# Side-chain substitutions in a minibinder against an Arabidopsis GST C-terminal domain-containing protein

The target was a GST C-terminal domain-containing protein from Arabidopsis.

Target sequence: MNVGFVSMARADEKGREVLAEKARELIMYLEKELVGKDYFGGKTVGFLDFVAGSLIPFCLERGWEGIGLEVITEEKFPEFKKWVRNLEKVEIVKDCVPPREKHVEHMNYMTERVRSS

Starting binder sequence: DIFSDLKEINSENFLEDLLKLIAKIKKLYDDGSDPKKLEKEVEYAFKSFLAYYYNAIKEVNKDPDEESKEWLEYLKEKLEKEMKVVKELIEERS

Co-folded model of the target and the binder:
Amino acid sequence: MNVGFVSMARADEKGREVLAEKARELIMYLEKELVGKDYFGGKTVGFLDFVAGSLIPFCLERGWEGIGLEVITEEKFPEFKKWVRNLEKVEIVKDCVPPREKHVEHMNYMTERVRSS
Amino acid sequence: DIFSDLKEINSENFLEDLLKLIAKIKKLYDDGSDPKKLEKEVEYAFKSFLAYYYNAIKEVNKDPDEESKEWLEYLKEKLEKEMKVVKELIEERS
Repeated sequence: MNVGFVSMARADEKGREVLAEKARELIMYLEKELVGKDYFGGKTVGFLDFVAGSLIPFCLERGWEGIGLEVITEEKFPEFKKWVRNLEKVEIVKDCVPPREKHVEHMNYMTERVRSS
Repeated sequence: DIFSDLKEINSENFLEDLLKLIAKIKKLYDDGSDPKKLEKEVEYAFKSFLAYYYNAIKEVNKDPDEESKEWLEYLKEKLEKEMKVVKELIEERS
């Protein structure tokens, strides 16, 4: 199974939705772990929040946004979305995370390149 | 350089492998595993993401353009900074 950026960008709408659903199955593990918590570390940001945040909402999800694919929604993943909003307020996280708008613009550029090649 | 040899990392099943790796990292952390072992697993997770991005660039361009090279280097620098923070957080636990 390949849910990578290039595979998603090249897929037609039906194929993208199949890949998005597979990704949602994996994200649901994180959603369930966050129930009743502000962070994976509990009340304050911890080690796992920094690692998972750096890789998933602040990297992978921005790739999906660049494709125009909405994988993680408030409706399906309310605890995950709350968690991301909490992370965006943490100074250490803000210092390390790429600017959202420029990152998504770059991923959109990559998507257009994939689709025209 | 902790992010060398990106070409050698298989990124075909990246998201699934990444989430399994994050779960492994969580278990190692909760179990009180040796700090150096935990650091290596996080380094591998970050390196796997860079390999995923590198392979996406390579599939898009036979010769990667300047913007893609700059973003790869920028992301590499950001993850190196994040790895430093992660190492400090792991040491504080110990």

All structures and binding outcomes described here were computational estimates, and none was measured.

## The binder's helices and N-terminal loop

The first variant combined Y to Q at position 53, in binder helix 2, with Y to D at position 74, in helix 3. Predicted affinity decreased sharply. Y53 had hydrogen-bonded to target H106 and rested against M107 and M110, whereas glutamine only grazed the surface. D74 lost the contacts with target P98 and P99. Removing both rings probably uncovered nonpolar surface, and the starting design remained the template for further mutation.

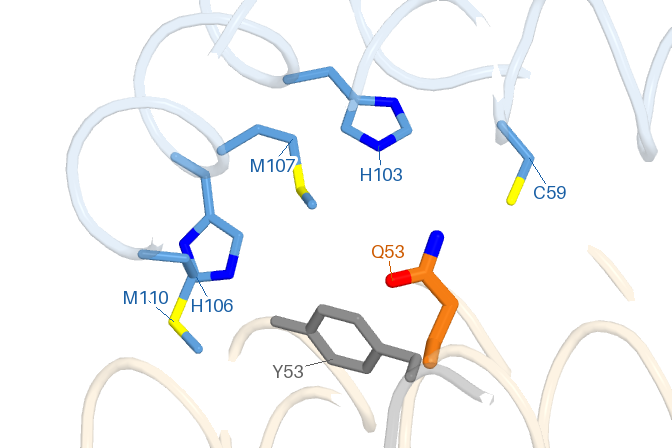
Y to Q at position 53 near target H106, M107 and M110, with the old side chain gray, the new one orange and target residues blue. The close-ups each come from a single predicted structure, whose polar contacts are dashed; the description keeps to bonds found in a majority of the models.

E to D at loop position 12, together with K to S at position 78 in helix 3, increased predicted affinity. The lysine had hydrogen-bonded to the backbone of target D95; serine bonded to that of C96 and touched P98, suggesting a close fit for the short side chain. D12 gave up the glutamate's contact with target N2. This variant became the template.

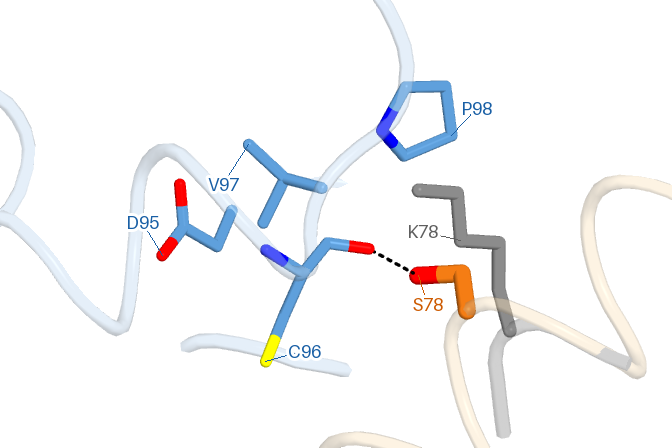
K to S at position 78 beside target D95, C96 and P98.

Y to W at position 29 in helix 1 and E to I at position 82 in helix 3 brought a further increase in predicted affinity. W29 met target F47, as tyrosine had. I82 surrendered a hydrogen bond to target S54 but stayed against S54 and C96 and added F50, plausibly suiting this largely nonpolar patch. Both mutations were carried forward, their separate contributions unknown.

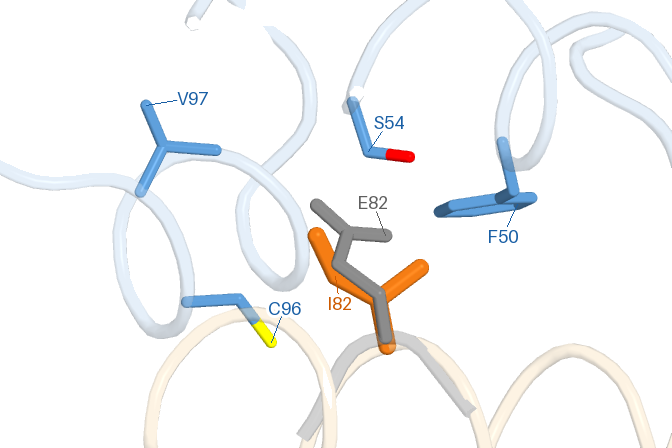
E to I at position 82 among target F50, S54 and C96.

## Around target L60 and H106

With F to Y at position 14 in helix 1 and Y to H at position 53, predicted affinity decreased. Y14 still touched target L60, but H53 kept only M107, losing M110 and the hydrogen bond to H106. The binder's N-terminal loop also lost hydrogen bonds to target M1 and N2, so either site could have been responsible. Neither mutation was kept.

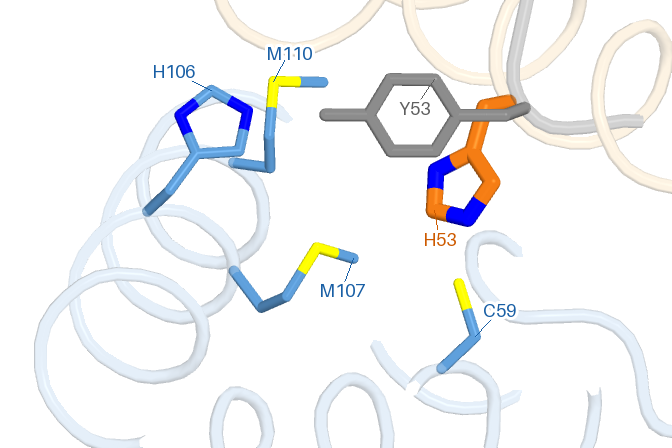
Y to H at position 53 near target H106, M107 and M110.

Two helix 3 mutations, W to V at position 71 and L to K at position 79, left predicted affinity about the same. W71 had spanned target P98, K102, H103 and H106, while valine reached only H106. A new hydrogen bond from K79 to the backbone of target S54 may have compensated. The template stood.

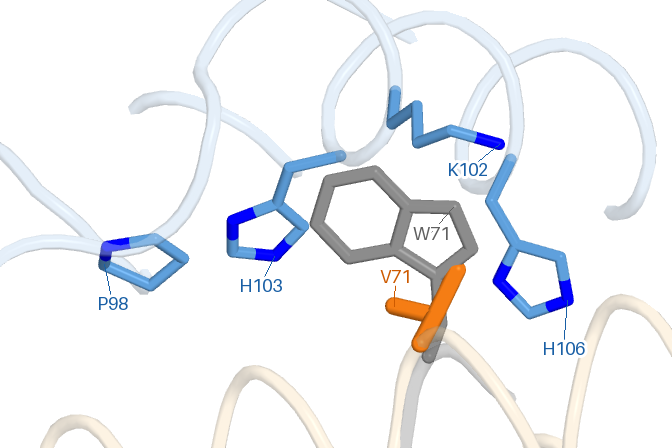
W to V at position 71 with target P98, K102, H103 and H106.

F to L at position 14 and A to I at position 56 in helix 2 made little difference to predicted affinity. Leucine lost the contact with target L60, while the enlarged residue 56 reached target F5. Loss and gain may have cancelled, and neither mutation was adopted.

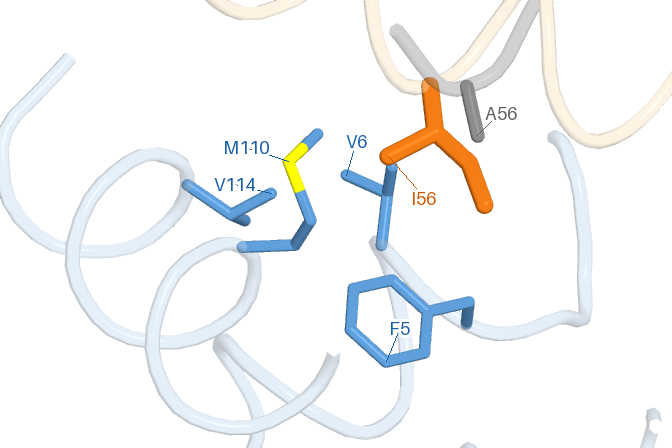
A to I at position 56 near target F5, V6 and M110.

After Y to S at position 53 and N to L at loop position 61, predicted affinity held steady. Serine made no lasting target contact, and L61 replaced a hydrogen bond to target R113 with packing. Binder V60 and W71 picked up target M110 and M107, respectively, perhaps covering for the missing ring. Y53 was thus dispensable in this setting, although the template was retained.

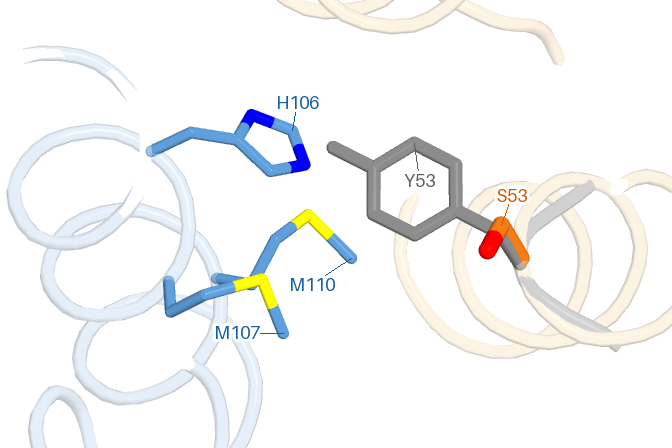
Y to S at position 53 facing target H106, M107 and M110.

Pairing L to I at position 15 in helix 1 with F to V at position 49 in helix 2 left predicted affinity essentially unchanged. I15 traded target A23, L26 and W64 for M8, and V49 lost target L60. Binder L19 gained contacts with target A23, I27 and I56, suggesting that this hydrophobic face could repack. The variant was set aside.

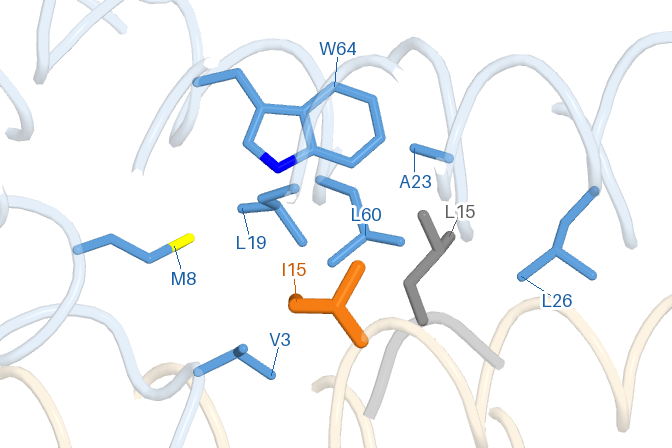
L to I at position 15 among target V3, M8, A23, L26 and W64.

## Around target C96 and P98

W to H at position 71 and S to V at position 78 decreased predicted affinity. Histidine retained target H103 and H106 but not P98 or K102. Valine still touched target P98 but, lacking a hydroxyl, lost the hydrogen bond to C96. The earlier tolerance of valine at 71 pointed tentatively to position 78 or the combination. Both mutations were discarded.

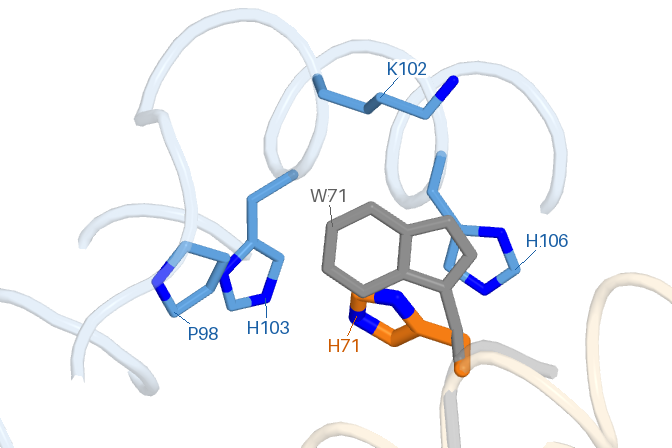
W to H at position 71 with target P98, K102, H103 and H106.

When E to K at position 59 in helix 2 accompanied I to T at position 82, predicted affinity scarcely moved. The charge reversal removed a salt bridge to target R10, and threonine kept only target F50 of the isoleucine's partners. The contacts did not explain why these losses were tolerated. The template stayed as it was.

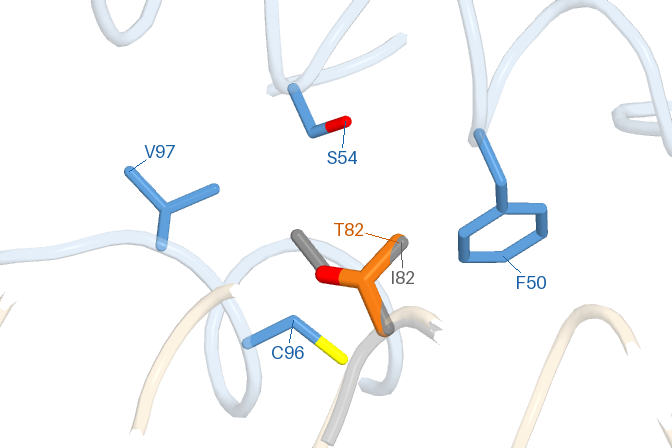
I to T at position 82 among target F50, S54 and C96.

## The target's N-terminus and the F47 patch

D to Y at position 12 and L to G at position 38 in helix 2 produced a large decrease in predicted affinity. In the template, D12 had come to hydrogen-bond with target N2, which tyrosine merely brushed. Glycine removed the leucine's contact with target F47 and may also have destabilized the helix. The variant was rejected.

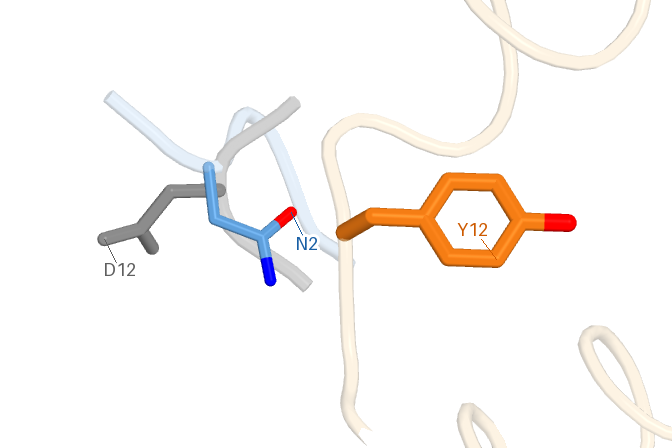
D to Y at position 12 near target N2, with the old binder superimposed on the new pose.

D to Y at position 12 was next paired with F to I at position 14, and predicted affinity increased. The hydrogen bonds to target N2 gave way to a backbone-to-backbone bond with V3. I14 preserved contact with target L60, which binder L15 now also reached. This became the template, and its tolerance of Y12 implicated G38 in the preceding decrease.

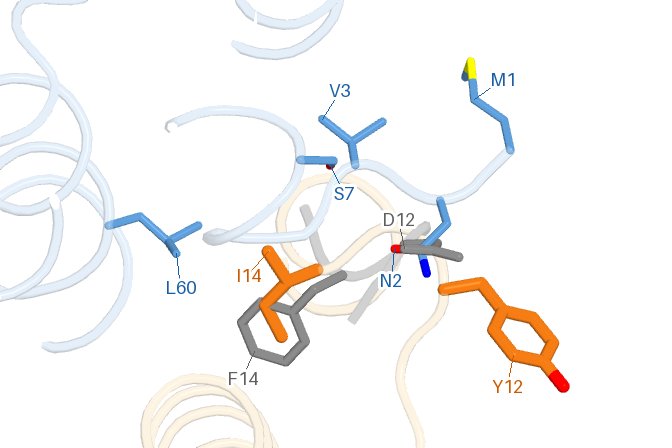
D to Y at position 12 and F to I at position 14 near target N2, V3 and L60.

A variant carrying N to L at loop position 13 and L to N at position 89 in helix 3 showed decreased predicted affinity. Residue 13 hardly met the target in either form. L89 had contacted target F47 and F50, whereas asparagine kept only F47, and its polar amide probably suited this aromatic patch poorly. Neither mutation was retained.

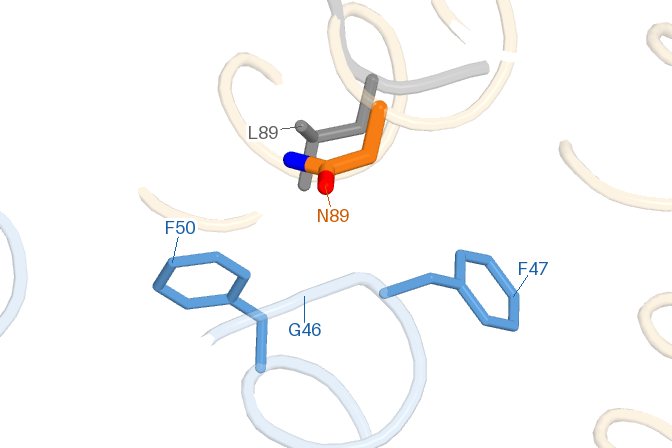
L to N at position 89 beside target F47 and F50.

## The target's C-terminal helix and the preceding loop

Y to D at position 12 with V to I at position 60 in helix 2 gave no appreciable change in predicted affinity. Residue 12 lost its backbone bond to target V3, while I60 added target V6 and M110 to the existing R113 and V114 contacts. These effects may have balanced, and the template was kept.

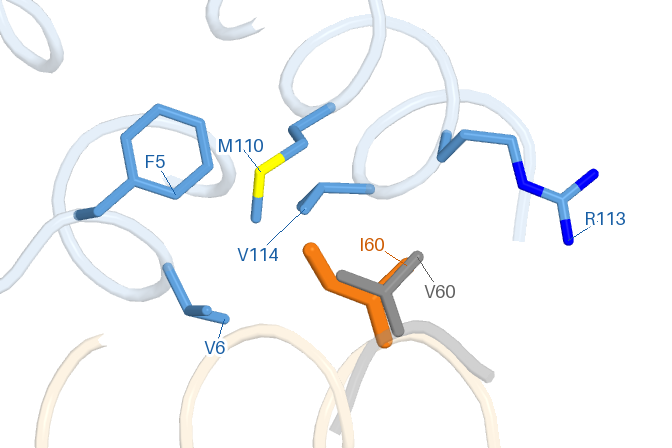
V to I at position 60 among target F5, V6, M110, R113 and V114.

Combining V to I at position 60 with W to F at position 71 left predicted affinity level. I60 again reached target M110, but the smaller ring at 71 lost target P98 and K102. The extra methylene at 60 had yielded no net gain in either pairing, and the template stood.

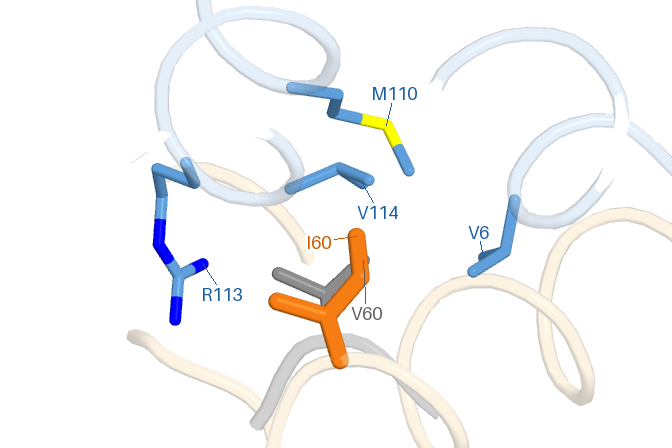
V to I at position 60 beside target M110, R113 and V114.

For F to M at position 49 with W to F at position 71, predicted affinity was similar to the template's. Flexible methionine retained target C59 and L60 and added L55, while F71 exchanged target P98 and K102 for M107. Both sites appeared to accept other hydrophobic shapes, but neither mutation was adopted.

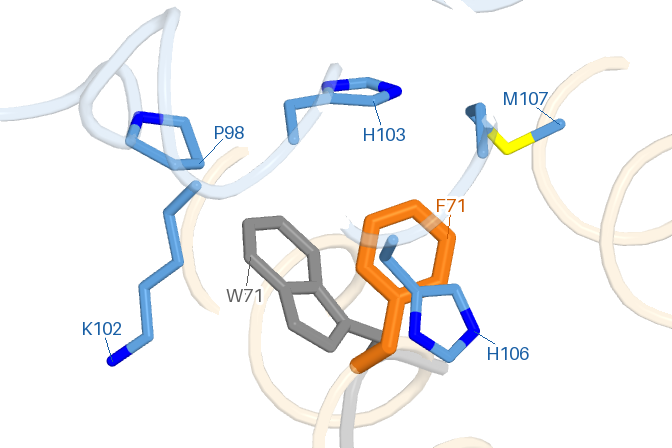
W to F at position 71 with target P98, K102, H103, H106 and M107.

E to Q at position 67 and S to E at position 78, both in helix 3, had little effect on predicted affinity. Q67 preserved the hydrogen bond to target H106, suggesting that charge was unnecessary there. E78 lost the bond to target C96 but lay against C96 and P98, which may have made up for it. The template was unchanged.

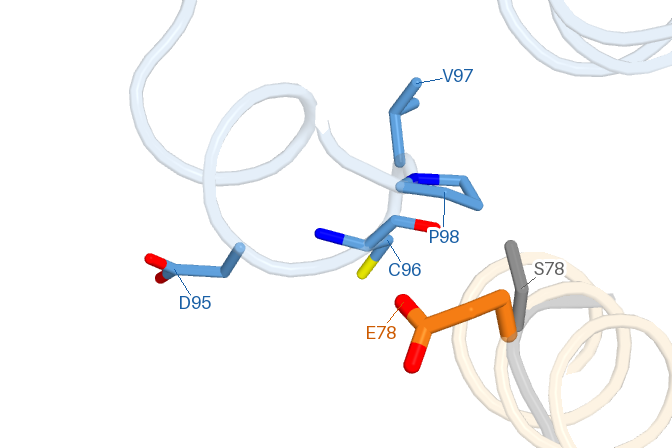
S to E at position 78 beside target C96 and P98.

## The interface as a whole

The best design carried E to Y at position 12, F to I at position 14, Y to W at position 29, K to S at position 78 and E to I at position 82. Its predicted affinity was far above that of the start, and its interface was modelled with confidence.

Final binder sequence: DIFSDLKEINSYNILEDLLKLIAKIKKLWDDGSDPKKLEKEVEYAFKSFLAYYYNAIKEVNKDPDEESKEWLEYLKESLEKIMKVVKELIEERS

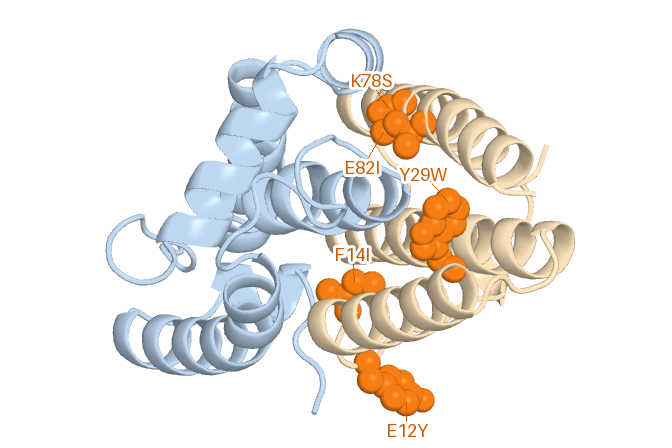
The final complex, with the target pale blue, the binder pale orange and side chains that differ from the start as orange spheres.

The predictions favored a broad hydrophobic face. Binder W29, L38, I82 and L89 surrounded target F47 and F50, while nonpolar residues at binder positions 14, 15, 18, 19, 22 and 49 covered the surface around target L26, L55 and L60, with some freedom of shape at 14, 15 and 49. Serine at 78 suited the backbone of target C96, although glutamate was tolerated. Binder Y53, W71 and Y74 covered the stretch from target P98 to M107, supported by a hydrogen-bonding residue at 67. Loop position 12 accepted dissimilar side chains, and the salt bridge from position 59 appeared optional.

Because mutations came in pairs, the liabilities remained inferences. The predictions argued against glycine at 38 or a polar residue at 89, against replacing both Y53 and Y74 with polar side chains, and more tentatively against histidine at 53 or valine at 78.